# Reading a nanobody interface on a copper-binding protein

The target is a plastocyanin/azurin family copper-binding protein from Burkholderiaceae, possibly a single domain of it. The site consists mostly of loops that mix hydrophobic and acidic residues.

Target: MQGHMQTQTQSPNAAVIRNFMFMPMAMTVKAGSTVTWKNLDGEPHTVVNDAGMFRSAALDQNDTYQFRFDKPGIYKIFCGIHPNMKQTITVQ

Starting nanobody: EVQLAESGGGLVEPGGSLRLSCAASGRTGNIISMGWGRQAPGKQRELVATISSSGYTLYVDSVKGRFTISRDNAKNTVYLQMNSLKPEDTAVYYCNAVTRIPSKLYERSWGQGTQVTVSS

Backbone model:
Amino acid sequence: MQGHMQTQTQSPNAAVIRNFMFMPMAMTVKAGSTVTWKNLDGEPHTVVNDAGMFRSAALDQNDTYQFRFDKPGIYKIFCGIHPNMKQTITVQ
Amino acid sequence: EVQLAESGGGLVEPGGSLRLSCAASGRTGNIISMGWGRQAPGKQRELVATISSSGYTLYVDSVKGRFTISRDNAKNTVYLQMNSLKPEDTAVYYCNAVTRIPSKLYERSWGQGTQVTVSS
């Protein structure tokens, strides 16, 4: 079943990229969780961690990237193509 | 192979304006983003403004409301209109382009830069 375009019932481990923004721009997940990013823009984006722990390939429209967060901490995310696009993930 | 040629730098008094231009040539068909970065003396280069191939613009907070990036897609040229210039805007301004390359990768290329000096 494709996901709903709902603001109140979003999965806590799901993010989207739309309008050159990570949505949500800040999210909290439990250690051991896998986060999935889906690019909804018609232009490519990437998911890159500031500290160099992971980097996706270029995500075309509807492509996804997943990463499992095992260690608690604060992870800064940006798009390598559009570096002013930023996200913060808190893992606890 | 994308070549970038900047122009429009110069000396201006605080509060003044400058317009930078950057023309891209070579294999420009794979360009997915263009923009401007700057490097002040003793500082690391920072991206300042970007514009996507569809015209979506992004700015760092320190220039919002003062700088405007625009693009002429037919000429593969981007412009940076810099208004209300301050001494802290003094830097070499570098044009950049991001191109798609095989295997869903991308590459950022930089021009040689144009000096902007804001002083009284």

All structures and binding outcomes here are predictions from modeled interfaces, not measurements. Numbering is sequential along each chain, with no antibody scheme. Each variant is compared with the template, the best design so far. Changed residues belong to the nanobody, and the partners they contact belong to the target.

## 1. S33A

Q: S33 in CDR1 only grazes the target's I81 and H82. How does S33A change predicted affinity?

A: It rises, and S33A enters the template. Alanine grazes the same pair, so the contacts do not explain the gain.

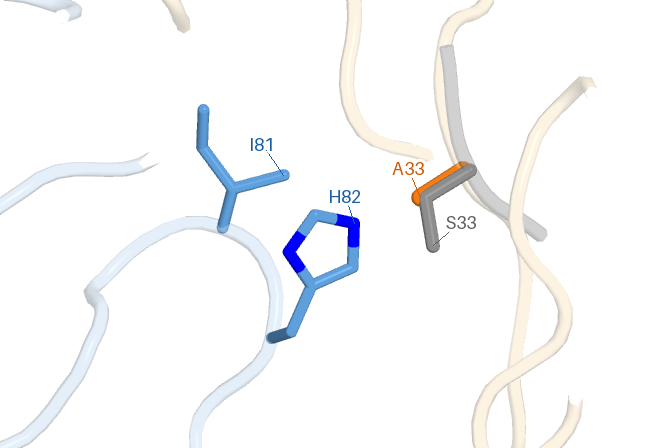
S33A beside target I81 and H82, with the old side chain gray, the new one orange and target residues blue. Dashes in these pictures mark polar contacts in a single prediction; the text follows the consensus of the predictions, so the two can differ.

## 2. S54K/K104Y/R108F

Q: S54 in CDR2 hydrogen-bonds to E43. In CDR3, K104 forms salt bridges with D60 and D63, while R108 bonds to the G80 and I81 backbone. Is S54K/K104Y/R108F predicted to help, hurt or be neutral?

A: It hurts badly, and no reliable complex emerges. Neither aromatic replacement is charged, so lost polar pairings may contribute.

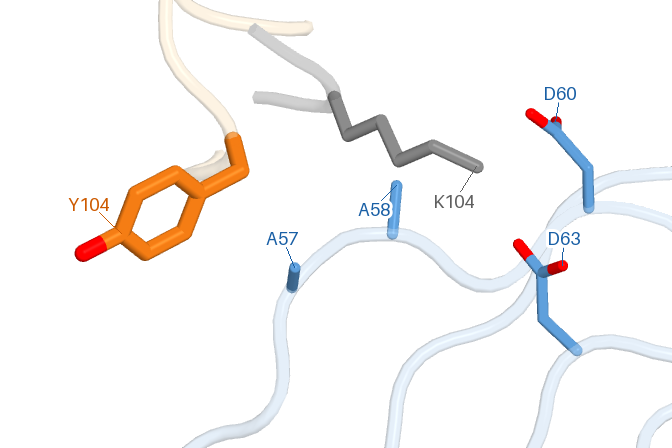
K104Y with target A57, A58, D60 and D63.

## 3. S53H/V98T/R100H/R108F

Q: S53 in CDR2 bonds to E43. In CDR3, V98 rests on I81, R100 pairs with D60, and R108 contacts G80, I81 and P83. With S53H/V98T/R100H/R108F, would predicted binding stay the same?

A: No, it would drop sharply, leaving the placement uncertain. Several anchors change together, so none can be singled out.

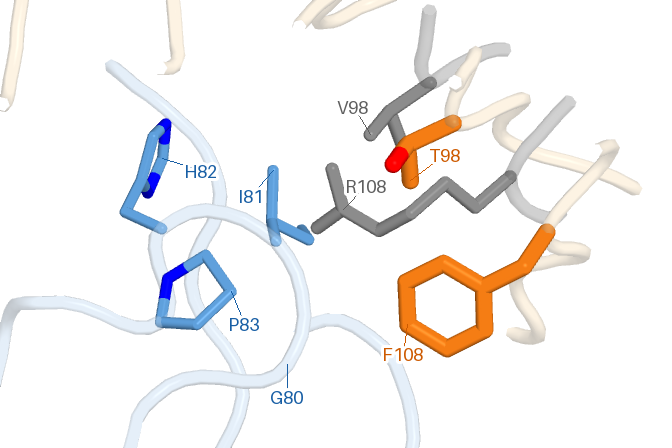
R108F and V98T with target G80, I81, H82 and P83.

## 4. I32F/S52N/S53G/L58F

Q: I32 in CDR1 touches I81. In CDR2, S52 and S53 bond to E43, and L58 lies against F20 and H82. What does I32F/S52N/S53G/L58F do to predicted affinity?

A: It falls steeply, with no dependable binding geometry. The phenylalanines may crowd the interface, and glycine has no hydroxyl for E43.

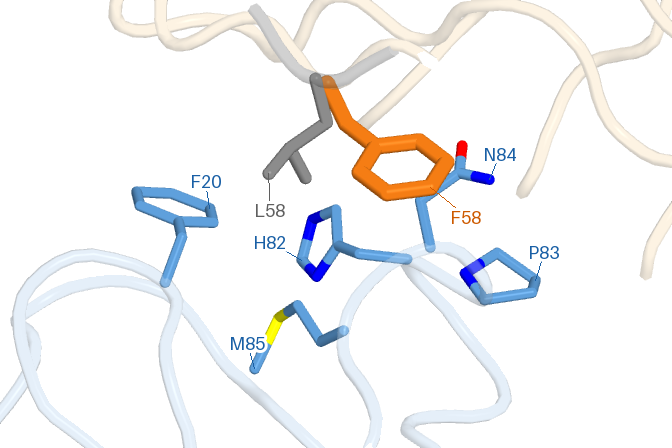
L58F, laid onto the earlier design's pose, with target F20, H82, P83, N84 and M85.

## 5. V98T

Q: V98 in CDR3 packs against I81. Rate V98T alone for predicted binding: helps, hurts or neutral?

A: Hurts. Threonine still touches I81, but the nanobody's S53 loses its bond to E43. The two side chains are similar in shape, suggesting that a hydroxyl suits this hydrophobic contact less than a methyl does.

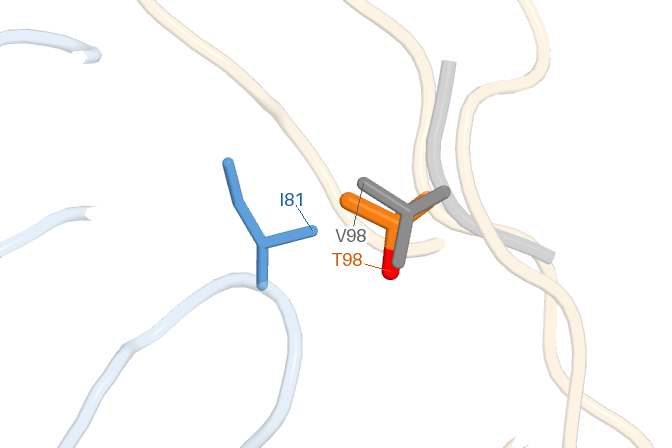
V98T with target I81.

## 6. S52Q/Y56W/Y59V/K104P

Q: In CDR2, S52 bonds to E43, Y56 contacts N19 and F20, and Y59 brushes N84. K104 in CDR3 makes a backbone bond with A58 besides its salt bridges. Would S52Q/Y56W/Y59V/K104P leave predicted binding unchanged?

A: No, it would decrease greatly, and the complex cannot be placed with confidence. Proline lacks both lysine's charge and a backbone NH, one possible cause among several.

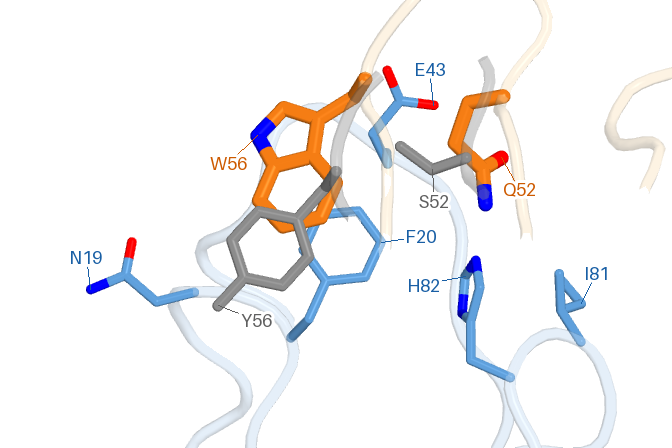
S52Q and Y56W with target N19, F20, E43, I81 and H82.

## 7. I32L/Y59G/Y106W

Q: I32 in CDR1 touches I81, Y59 in CDR2 skims N84, and Y106 in CDR3 covers T46, G80 and I81. Describe the change in predicted affinity from I32L/Y59G/Y106W.

A: It rises, and all three changes are carried forward. L32 adds P44, and the G59 backbone bonds to N84. W106 spreads across T46, V48, R55, A57, A58 and G80, with hydrogen bonds to R55 and S56. This broader coverage plausibly outweighs R108's lost contacts with I81 and P83, although no change is tested alone.

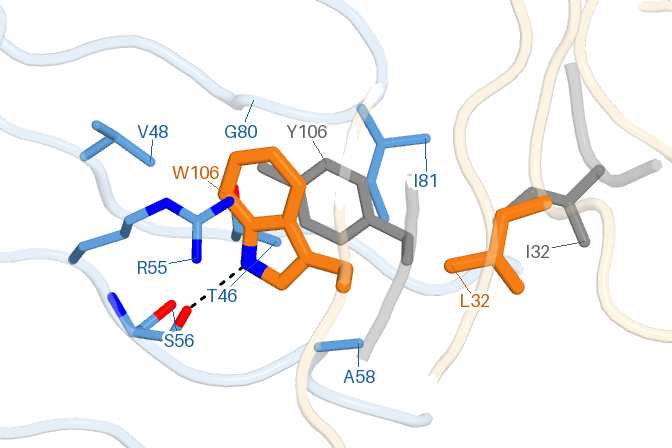
Y106W and I32L with target T46, V48, R55, S56, A58, G80 and I81.

## 8. N30G/Y56M/G59P/L105N

Q: N30 in CDR1 and L105 in CDR3 have no steady partners. In CDR2, Y56 rests on F20 and G59 bonds to N84. Does N30G/Y56M/G59P/L105N help, hurt or preserve predicted binding?

A: It helps, and this variant becomes the template. G30 remains free, M56 keeps F20, and P59 keeps the N84 bond. N105 now hydrogen-bonds to R55, and the nanobody's L58 gains a backbone bond to N84. These bonds may account for the gain, perhaps aided by proline stiffening the backbone.

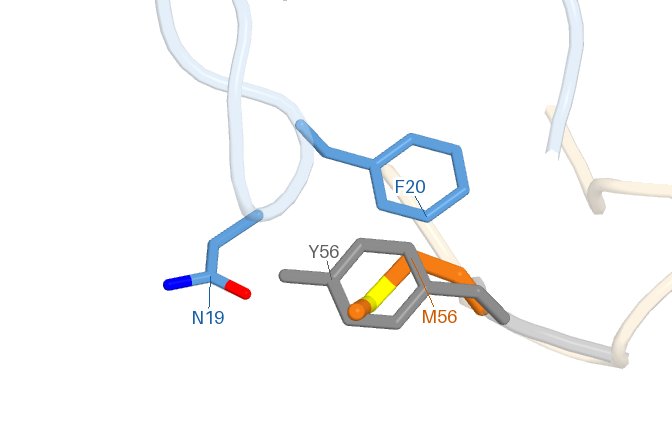
Y56M with target N19 and F20.

## 9. L32I/M56R/K104R

Q: L32 in CDR1 touches P44 and I81, M56 in CDR2 touches F20, and K104 in CDR3 pairs with D63. With L32I/M56R/K104R, would predicted binding stay the same?

A: Yes, roughly, and the template stands. The packing at 32 and 56 survives and R56 bonds to N19, while R104 lacks the D63 salt bridge. Gains and losses may cancel.

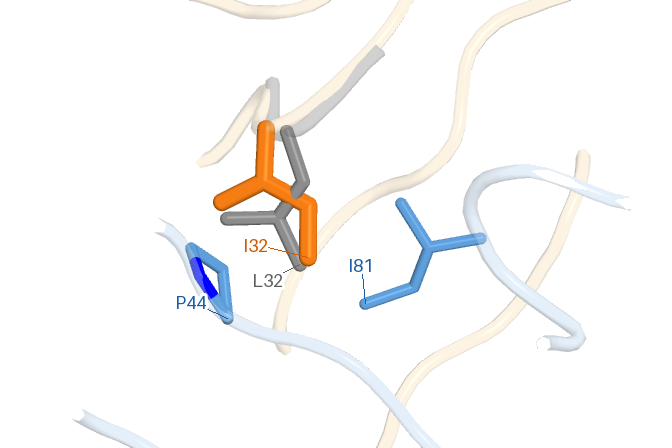
L32I with target P44 and I81.

## 10. K104R/W106H/R108H

Q: In CDR3, K104 pairs with D63, W106 covers the patch around T46 and V48, and R108 contacts G80 and P83. How does predicted affinity respond to K104R/W106H/R108H?

A: It falls. R104 and H108 keep their predecessors' partners, but H106 reaches only G80 and I81, and R100 loses D60. The smaller ring's reduced coverage is a likely contributor.

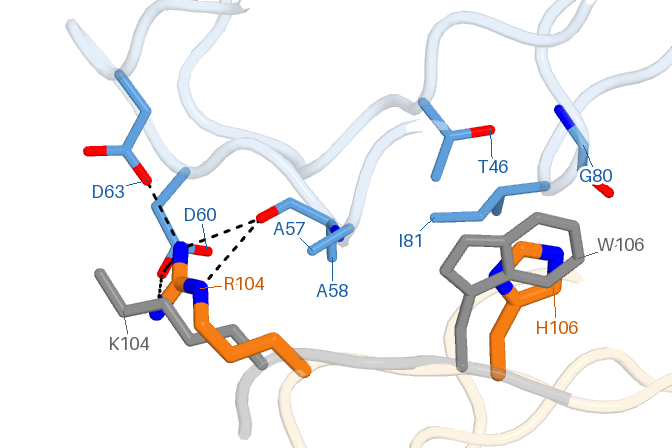
W106H and K104R with target T46, A57, A58, D60, D63, G80 and I81.

## 11. L32I/S52L/M56I

Q: L32 in CDR1 meets P44 and I81. In CDR2, S52 and M56 touch F20, and S52 also bonds to E43. Rate the predicted effect of L32I/S52L/M56I.

A: It hurts severely. I32 loses P44, I56 leaves F20, and the nanobody's S54 loses its backbone bond to E43. Both L52 and I56 press against E43, probably surrounding its carboxylate with groups that cannot bond to it.

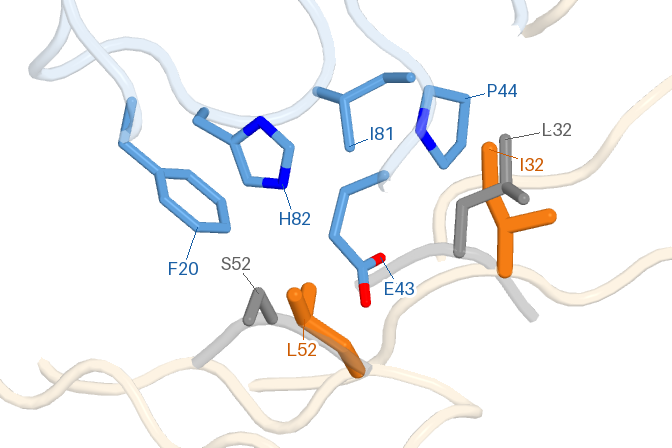
S52L and L32I with target F20, E43, P44, I81 and H82.

## 12. S52R/R100T/S103M/K104G

Q: S52 in CDR2 bonds to E43. In CDR3, R100 pairs with D60, S103 grazes A57, and K104 pairs with D63. Would S52R/R100T/S103M/K104G preserve predicted binding?

A: No, it would weaken greatly. Both salt bridges disappear, M103 finds no steady partner, and R52 touches E43 without bonding. Lost charge pairing and excess bulk at 52 may both matter.

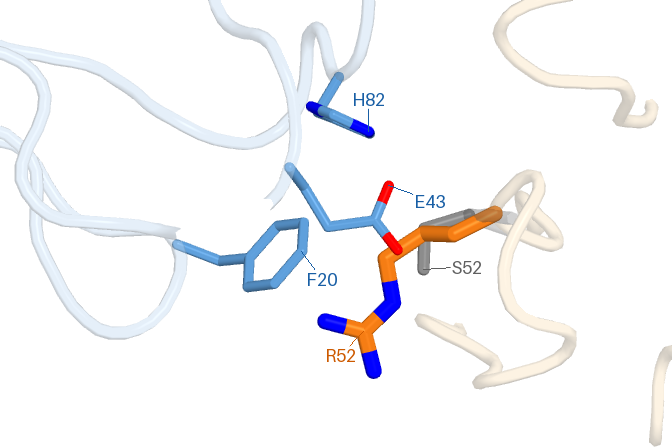
S52R with target F20, E43 and H82.

## 13. S54P/K104R/N105L

Q: S54 in CDR2 bonds to E43 through both backbone and side chain. In CDR3, K104 pairs with D63 and N105 bonds to R55. What happens to predicted affinity with S54P/K104R/N105L?

A: It plunges, even though R104 reaches both D60 and D63. P54 cannot donate hydrogen bonds, S52 also loses its E43 bond, and L105 gives up R55. The disruption around E43 is a plausible cause.

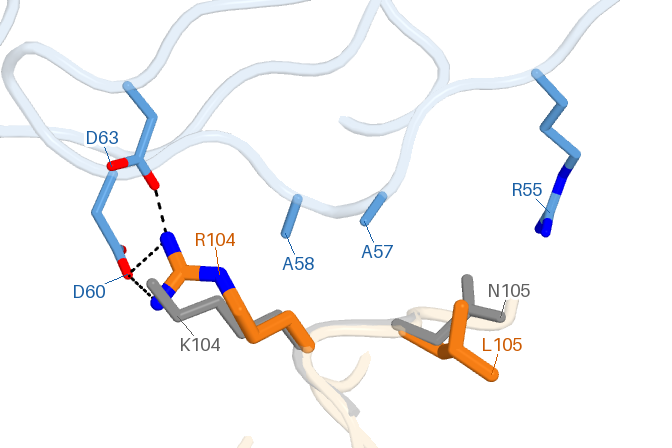
K104R and N105L with target R55, A57, A58, D60 and D63.

## 14. A33R/T50W/R100H/K104N

Q: A33 in CDR1 and T50 in CDR2 sit by H82, while R100 and K104 in CDR3 pair with D60 and D63. Is A33R/T50W/R100H/K104N predicted to help, hurt or be neutral?

A: It hurts greatly, yielding no trustworthy complex. Crowding near H82 and the loss of positive charge in CDR3 are both possible reasons.

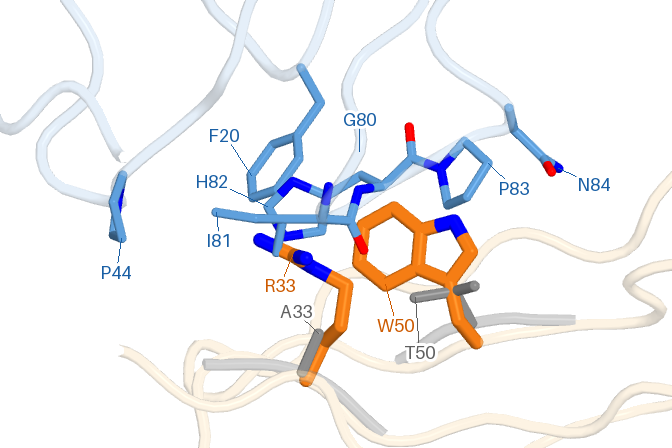
T50W and A33R, laid onto the earlier design's pose, with target F20, P44, G80, I81, H82, P83 and N84.

## 15. L32Y/R100Y/W106Y

Q: L32 in CDR1 touches P44 and I81. In CDR3, R100 pairs with D60 and W106 spans the patch around V48. Would predicted binding hold with L32Y/R100Y/W106Y?

A: No, it would decrease sharply. Y32 adds A58, but Y100 has no steady partner, and Y106 loses V48, S56, A57 and A58 while gaining I81. The missing salt bridge and narrower coverage probably both contribute.

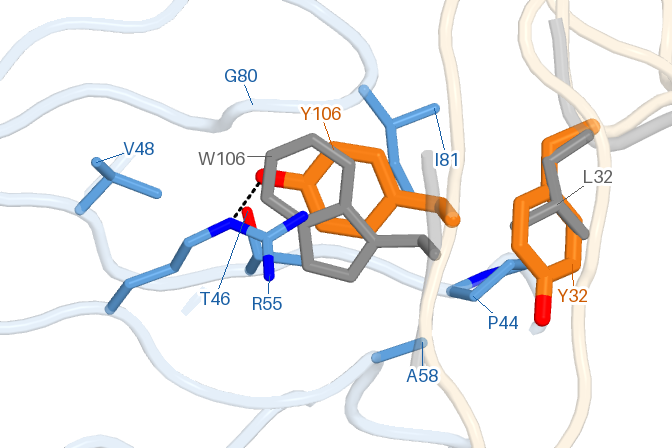
W106Y and L32Y with target P44, T46, V48, R55, A58, G80 and I81.

## 16. L32W/L58Y/P59H/K104R

Q: L32 in CDR1 touches P44 and I81. In CDR2, L58 packs against F20 and H82, and both L58 and P59 bond to N84. K104 in CDR3 pairs with D63. Describe the change in predicted affinity from L32W/L58Y/P59H/K104R.

A: It falls. W32 adds A58, but Y58 merely rests on N84 and H59 loses contact. R104 pairs with D60, which R100 releases. The loosened CDR2 contacts may explain the decline.

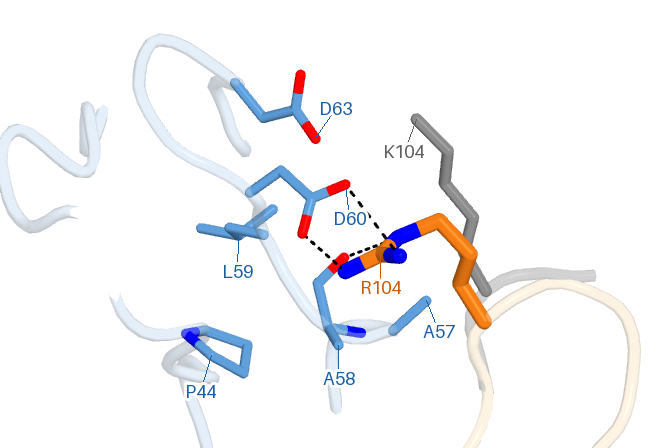
K104R with target P44, A57, A58, L59, D60 and D63.

## What the predictions favor

The best design is variant 8, carrying N30G/I32L/S33A/Y56M/Y59P/L105N/Y106W. It has a confidently modeled interface and is predicted to bind far better than the start.

Final nanobody: EVQLAESGGGLVEPGGSLRLSCAASGRTGGILAMGWGRQAPGKQRELVATISSSGMTLPVDSVKGRFTISRDNAKNTVYLQMNSLKPEDTAVYYCNAVTRIPSKNWERSWGQGTQVTVSS

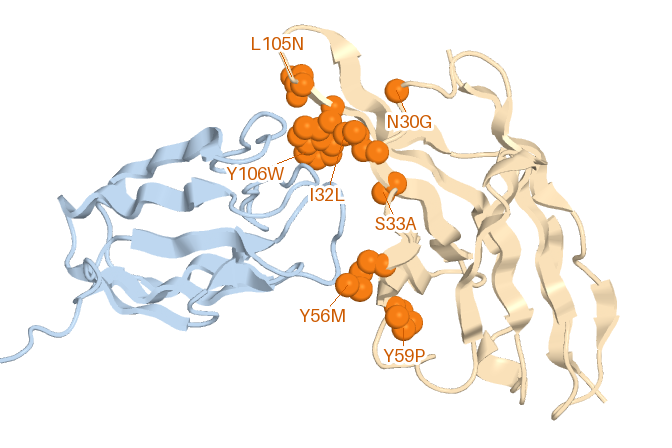
The final complex, with the target pale blue, the nanobody pale orange and side chains that differ from the start as orange spheres.

Only S33A and V98T are tested alone, so most preferences are inferred from combinations.

The predictions favor small hydrogen-bond donors at nanobody positions 52 to 54 around the target's E43, and positive side chains at 100 and 104 facing its D60 and D63. Tryptophan at 106 covers the target patch around T46 and V48, with N105 bonding to R55 alongside.

Aliphatic residues at nanobody positions 32 and 98 suit the target's I81, with a small alanine at 33 nearby. M56 and L58 cover its F20, the backbone at 58 and 59 bonds to N84, T50 meets H82, and R108 and framework L47 rest on P83.

The predictions argue against threonine at 98, smaller rings at 106, added bulk near the target's H82, and replacing the CDR2 serines or giving up the CDR3 salt bridges.